Mutating a minibinder against a Sneathiella v-SNARE domain protein

A lone tryptophan stands among the many charged side chains of a helical site on the target, the vesicle transport v-SNARE N-terminal domain-containing protein from Sneathiella sp. A 65-residue minibinder meets this site with its first and third helices.

Target sequence: MAFGAPVAFAANTSATTSESDVSVEDVQAKISETFDSISNYTVDQRDEAVESIKETLAELDQEIDELEADARDQWADMSEATREKTSAALVELRKQRNMLGEQFGAMQQGADSTWDDMKAGLADAWAAVKEAWQNVIGSEKAE

Starting binder: PTVEEIRRLFERLRRMRREGTASREEIRRLARRIRRDIEEADPPPDELDMIIFERELEFVERELQ

The two are predicted to dock like this:
């Protein structure tokens, strides 16, 4: 239950959770909605923001695990060039995910006066994760 | 240990870091166990798994420094 959200935030928190066979694009969009909605949180709502982001990061970690498993299952059938691109993309995705986690930690521990900067840093870190995620998908299709 | 067991330890490590419920020493202890298990894995991790495992461990170990 999202409390204290200023506008349509509450409607976005559960919009797509009922579907188990969603496309990668749909999952990316769902996670993006959480990170996009961060701008709506005030500093007084830090605890609610933190809990929503923790849940979303758990989902992101699960999706990254699935990307790695998919690459593992197809590894033997990949060309050397595709293997190099795919492994480099997966490494980059984990790096950006870890950097997002650092920004999340800063958001949890930061002074109230830095709240807007912390929200912006988290949004930027998510954009980097999303780009890396799309590059993993593109690397598997690069034939 | 199996590579699948190692992946589950990484999942636990990520959860501990995400939730913030583990001390630095608990995280360090798990990272050391994972590194040991990689060395002892039978069969050993394949090329992709080694790339992924080593990158994640390096990040965690740097964070603990």
């Amino acid at each position: 239950m999202a409390f204290g959200a200023p506008v349509a935030f509450a409607a976005n928190t559960s919009a797509t959770t009922s579907e188990s066979d969603v496309s990668v694009e749909d999952v990316q969009a769902k996670i993006s909605e959480t990170f996009d909605s961060i701008s709506n949180y005030t500093v007084d709502q830090r605890d609610e923001a933190v809990e929503s982001i923790k849940e979303t990061l758990a989902e992101l970690d699960q999706e990254i695990d699935e990307l790695e498993a998919d690459a593992r299952d197809q590894w033997a059938d990949m060309s050397e060039a595709t293997r190099e691109k795919t492994s480099a993309a997966l490494v980059e995705l984990r790096k950006q995910r870890n950097m997002l986690g650092e920004q999340f930690g800063a958001m949890q521990q930061g002074a109230d006066s830095t709240w807007d900067d912390m929200k912006a840093g988290l949004a930027d870190a998510w954009a980097a994760v999303k780009e890396a995620w799309q590059n993993v998908i593109g690397s598997e299709k690069a034939e | 240990p199996t590579v699948e067991e190692i992946r589950r330890l990484f999942e636990r490590l990520r959860r501990m870091r995400r939730e913030g419920t583990a001390s630095r020493e608990e995280i360090r202890r798990l990272a050391r166990r994972i590194r040991r298990d990689i060395e002892e894995a039978d069969p050993p991790p394949d090329e992709l798994d080694m790339i992924i495992f080593e990158r994640e461990l390096e990040f965690v170990e740097r964070e603990l420094q």

All structures here are computed, and each mutation's effect is inferred from the prediction rather than measured. Every variant is made from the working design, the best so far, and compared with it. Mutated positions always belong to the binder.

1. I51, on helix 3, grazes the target's S87 and V91. Which better describes the I51L variant: a stronger predicted binder than the working design, or a weaker one? A weaker one. Leucine brushes the same residues, so the contacts do not explain the loss.

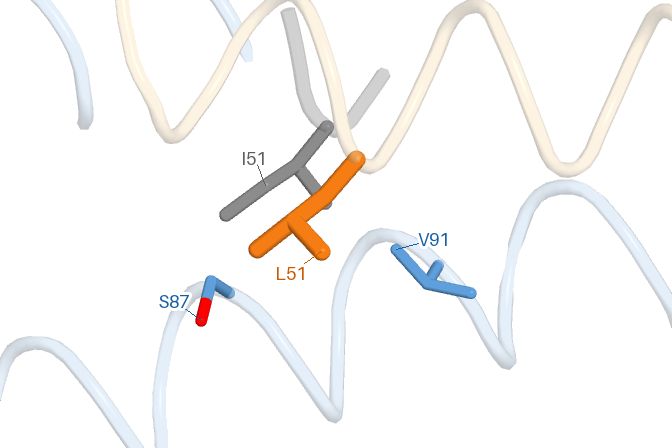
I51L beside S87 and V91, with the old side chain in gray, the new one in orange and target residues in blue. Dashes in these pictures mark polar contacts in a single prediction; only those that persist from model to model count as bonds in the text.

2. Next door, I52 packs against the target's E68. How does I52K compare with the working design in predicted affinity? It falls far short, and no reliable pose emerges. Although lysine could pair with E68, the target's nonpolar V91 is also nearby, and partly burying a charge probably costs more than pairing repays.

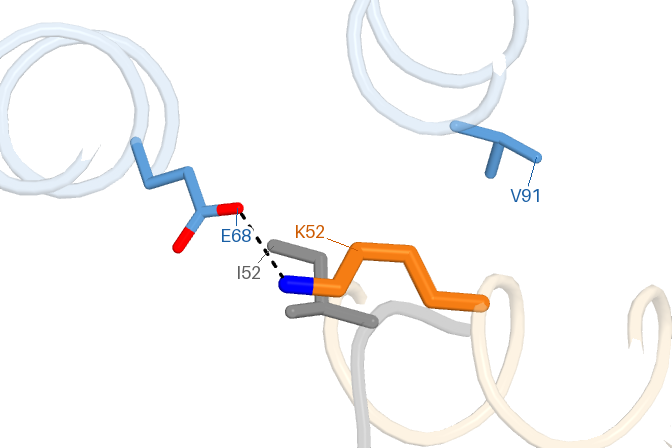
I52K with the target's E68 and V91.

3. On helix 1, R7 lies against the target's R72 despite their like charges, and R17 hydrogen-bonds to the target's N98. Do R7M and R17N together leave modelled binding better or worse? Worse. M7 only skims R72, and N17 only skims the target's R97 and G101. The binder's E56 also trades its hydrogen bond to N98 for a salt bridge with the target's R94. Looser contact along helix 1 may be responsible, but neither mutation can be singled out.

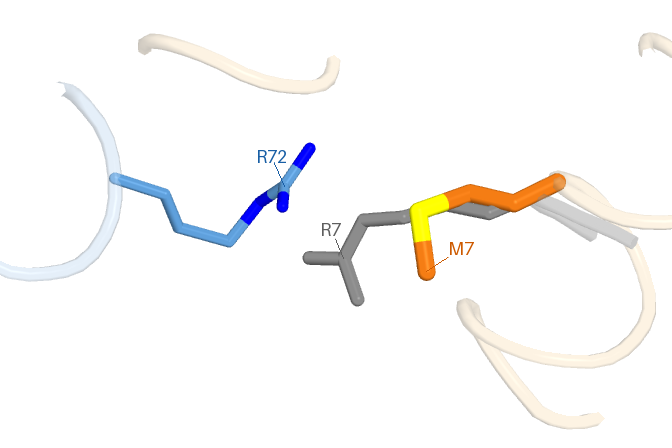
R7M with the target's R72.

4. I52 rests on the target's E68. If I52L were made, would predicted binding suffer? No, it would improve, and this variant becomes the working design. L52 keeps E68 and reaches the target's L90, while the binder's E56 and F59 settle against the target's R94 and M99, respectively. Leucine branches farther from the backbone than isoleucine, which seems to suit this nonpolar patch.

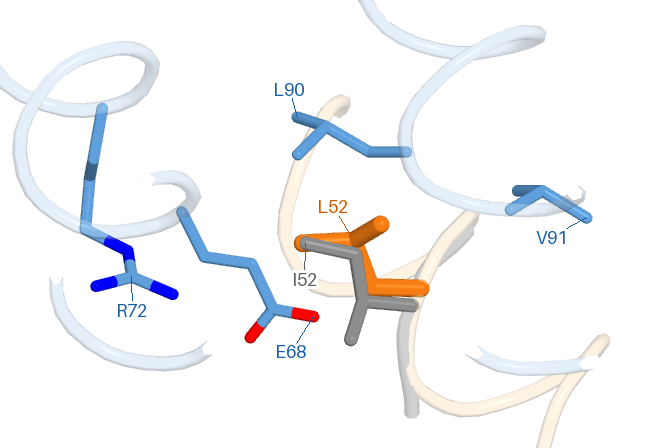
I52L among the target's E68, R72, L90 and V91.

5. I51 now sits against the target's S87. Is I51P expected to enhance affinity or reduce it? It is expected to reduce it sharply, and the binder cannot be placed with confidence. Proline lacks the backbone hydrogen that a helix needs for its hydrogen bonds, so it probably distorts helix 3.

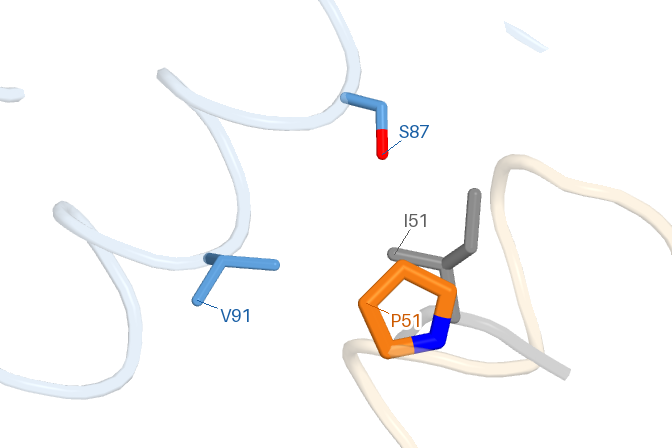
I51P with the target's S87 and V91.

6. E47 leans on the target's W75, while E56 packs against the target's R94 and forms a salt bridge with it. Is the variant with E47L and E56V a stronger or weaker predicted binder? A much weaker one, with no dependable pose. Valine cannot form the salt bridge and is less suited to a helix, which makes E56V a plausible cause, though the two effects are not separated.

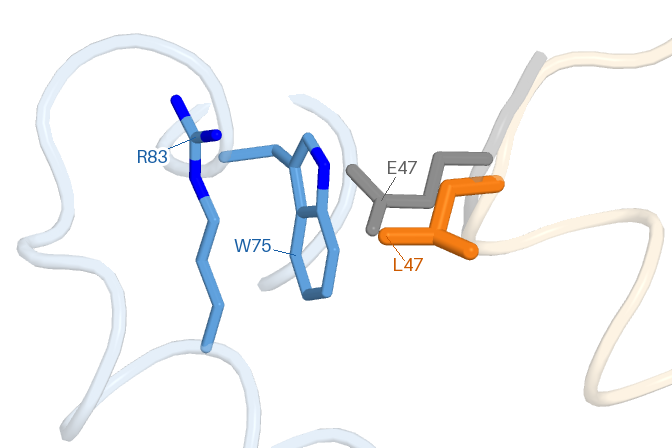
E47L with the target's W75 and R83, the variant laid onto the earlier design's pose.

7. D49, on helix 3, forms a salt bridge with the target's R72. Where does D49S stand in computed affinity? It matches the working design closely and is not carried forward. Serine hardly reaches R72. The binder's L48 and I51 gain packing on the target's L90 and W75, respectively, while its R18 and F59 lose some packing. Either the bridge is worth little or these shifts offset its loss.

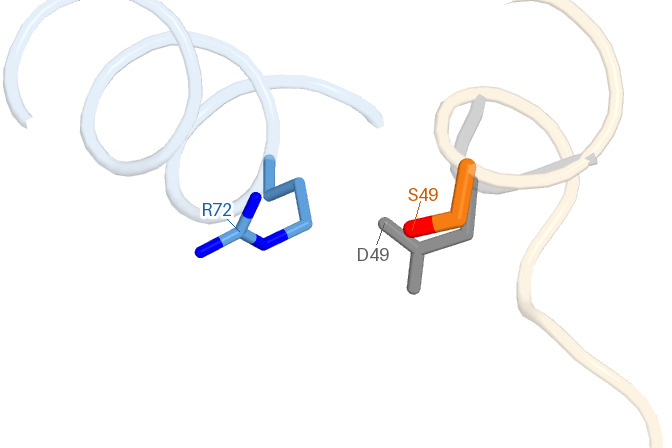
D49S with the target's R72.

8. E56 both packs and pairs with the target's R94. Does E56Q leave predicted binding better or worse? Worse. Glutamine keeps the packing but loses the salt bridge, and the binder's R18 and F59 slip off the target's K54 and M99, respectively. Since glutamine is nearly the same shape as glutamate, the missing charge is the likely cause.

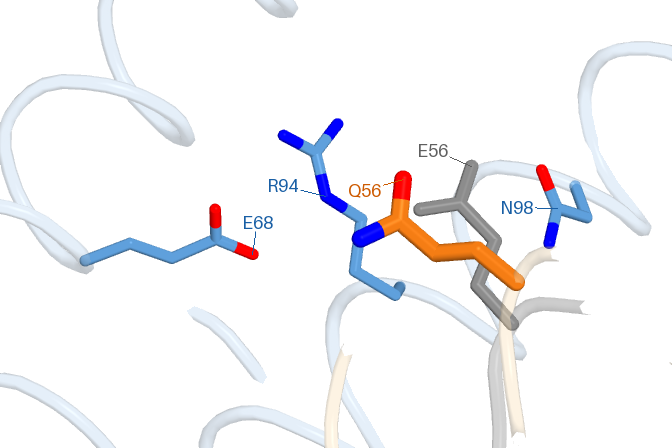
E56Q with the target's E68, R94 and N98.

9. If E56L replaced that same partner of R94, would modelled binding suffer? Yes, severely. Leucine still lies against R94, but on helix 1, R7, R14 and R18 lose their packing on the target's R72, R94 and K54, respectively. Leucine offers neither charge nor hydrogen bonds, which may be why it fares worse than glutamine.

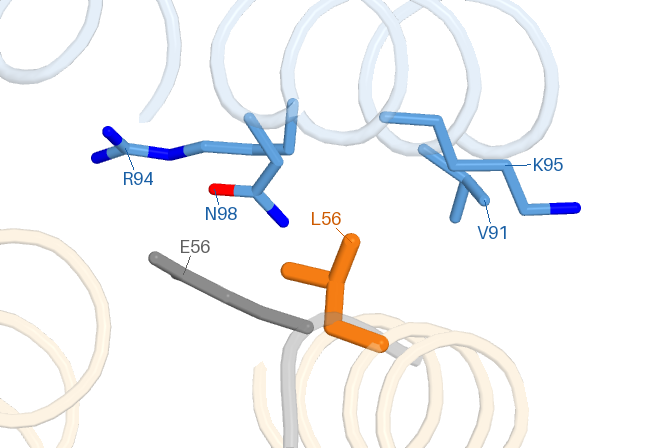
E56L among the target's V91, R94, K95 and N98.

10. E47, early in helix 3, rests on the target's W75. Is E47K expected to enhance affinity or reduce it? Neither, so the working design keeps E47. Lysine leaves W75 and just brushes the target's E80. Tolerance of a reversed charge suggests that this position contributes little.

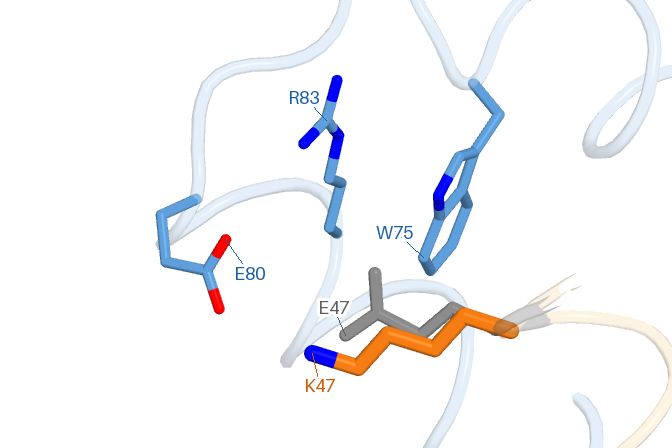
E47K with the target's W75, E80 and R83.

11. E63, near the end of helix 3, sits close to the like charge of the target's E102. Is the E63Q variant a stronger or weaker predicted binder? Neither; it comes out about equal and is not kept. Glutamine hydrogen-bonds to E102, while the binder's R18 loses its packing on the target's K54. Water may already screen the repulsion at this edge, leaving little to gain.

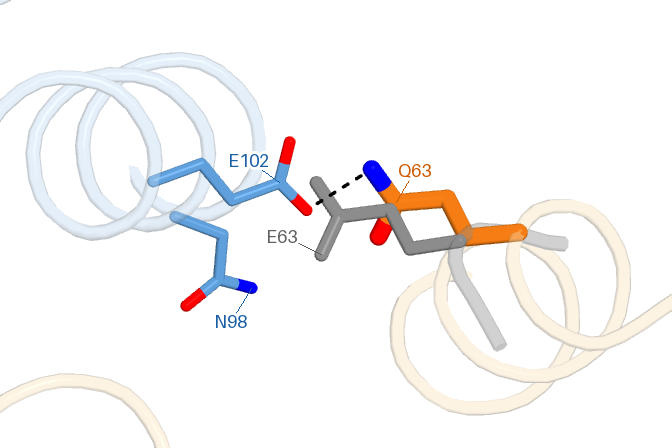
E63Q with the target's N98 and E102.

12. R7 lies against the target's R72, and E56 pairs with the target's R94. How does the variant with R7E and E56K compare in predicted affinity? It falls far below the working design. E7 forms a salt bridge with R72 but comes near the target's acidic E68. K56 pairs with E68 but sets a positive charge against R94. The new repulsions may outweigh the new bridges, though this variant cannot apportion the loss.

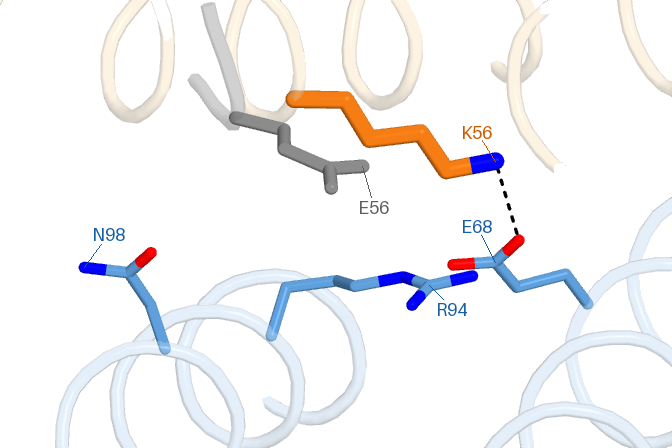
E56K with the target's E68, R94 and N98.

13. Does R7E alone, replacing the arginine that packs on the target's R72, leave computed binding better or worse? Much worse, even though E7 forms a salt bridge with R72. The contacts do not account for this; arginine's long side chain, or its charge near the target's acidic residues, may matter more. Because R7E alone causes a large loss, the previous variant says little about E56K.

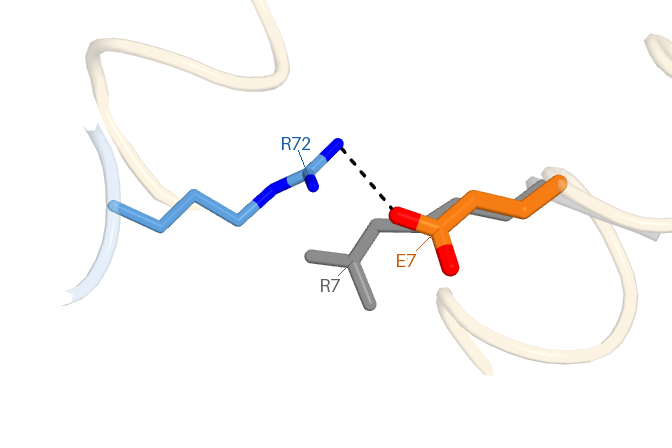
R7E with the target's R72.

14. L52 packs against the target's E68 and L90. If L52F were made, would predicted binding suffer? Yes. Phenylalanine keeps both contacts and adds the target's V91, but more contact need not mean a better fit. The rigid ring may be too bulky for a space that suits leucine.

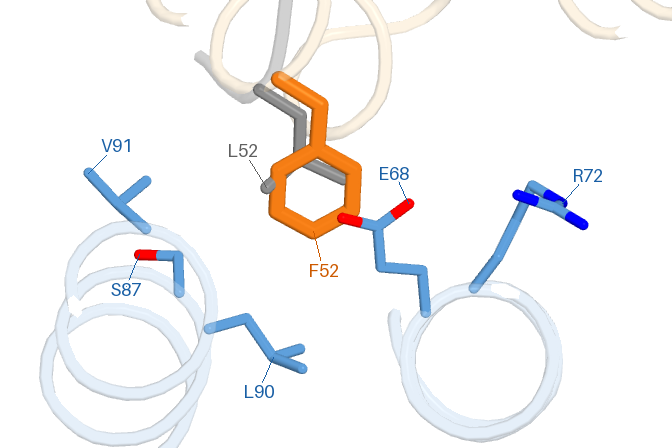
L52F among the target's E68, R72, S87, L90 and V91.

15. R14, on helix 1, forms a salt bridge with the target's D65 and packs along the target's positively charged R94. Is R14P expected to enhance affinity or reduce it? It is expected to reduce it greatly. The pose shifts, P14 lands against the target's N98, and the binder's R18 comes away from the target's K54 and L57. Losing the bridge and kinking the helix probably both contribute.

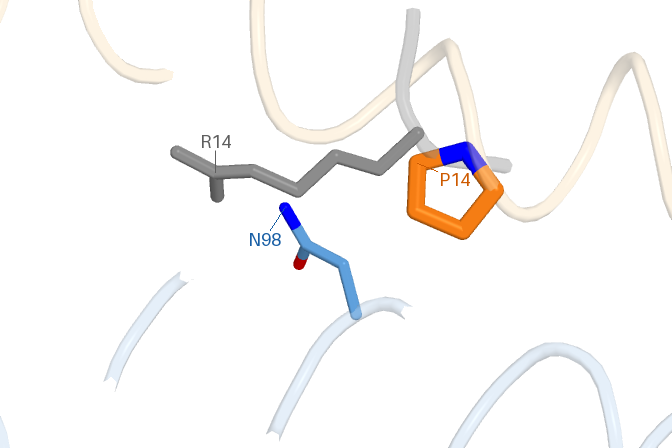
R14P with the target's N98, the old binder laid onto the new pose.

16. E11, one turn from R14, sits near the like charge of the target's D65. Is the E11R variant a stronger or weaker predicted binder? A stronger one, and it becomes the working design. R11 makes only glancing contact with D65, so the gain probably comes from replacing repulsion with a loose attraction.

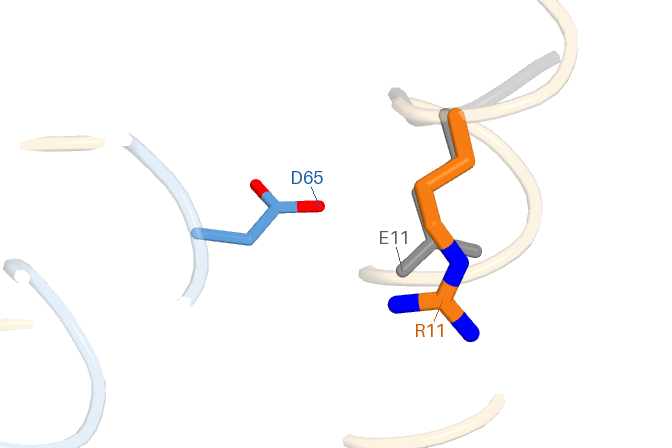
E11R with the target's D65.

17. R14 pairs with the target's D65 and lies along its R94, while L52 rests on its E68. How does the variant with R14M and L52A compare in modelled affinity? It falls far short, and its pose is uncertain. Methionine cannot form the salt bridge, and alanine probably leaves a gap where leucine sat. Either or both could explain the loss.

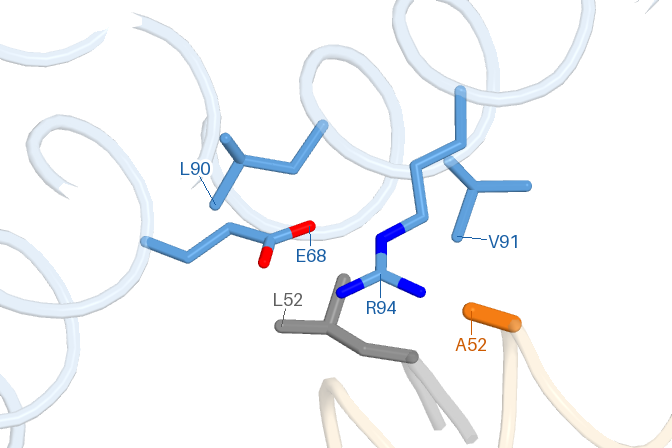
L52A among the target's E68, L90, V91 and R94.

18. V3, on helix 1, makes no lasting contact with the target, while F59, on helix 3, packs against the target's N98, M99 and E102. Do V3A and F59L together leave predicted binding better or worse? Better, and both are carried forward. A3 also stays clear of the target. L59 rests on the target's K95 and N98, and the binder's E56 loses its packing on the target's R94. The smaller leucine may seat more easily, but alanine could also help by favoring a helix, so the credit cannot be assigned.

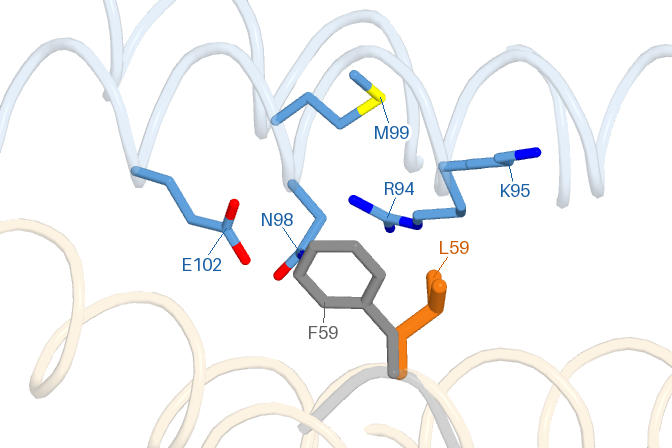
F59L among the target's R94, K95, N98, M99 and E102.

The best design overall carries V3A, E11R, I52L and F59L. It is predicted to bind far better than the starting binder, and its interface is modelled with confidence.

Final binder: PTAEEIRRLFRRLRRMRREGTASREEIRRLARRIRRDIEEADPPPDELDMILFERELELVERELQ

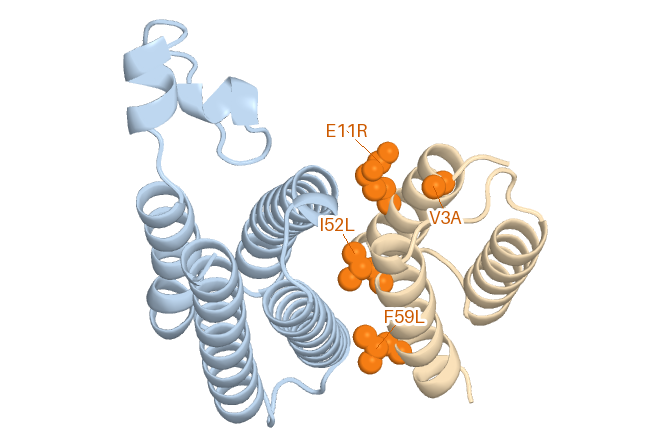
The final complex, with the target in pale blue, the binder in pale orange and the side chains that differ from the start as orange spheres.

Along helix 1, the predictions favor arginines facing the target's acidic stretch. R11 and R14 meet the target's D65, and R7 is preferred to glutamate even beside the target's R72. R17 hydrogen-bonds to the target's N98 and R18 pairs with its D61, though neither is tested alone.

Along helix 3, they favor medium-sized nonpolar side chains and a well-placed acid. Position 52 does best with leucine, near the target's E68 and L90, and position 51 with isoleucine, against its S87. Position 56 does best with glutamate, paired with the target's R94. Leucine at 59 is supported only together with A3, and L48, which packs against the target's W75, is untested. Positions 47, 49 and 63 each tolerate the polar replacement tried alone.

The predictions argue against proline at 14 or 51, lysine or an aromatic ring at 52, an acid at 7 or 11, and removing the negative charge at 56.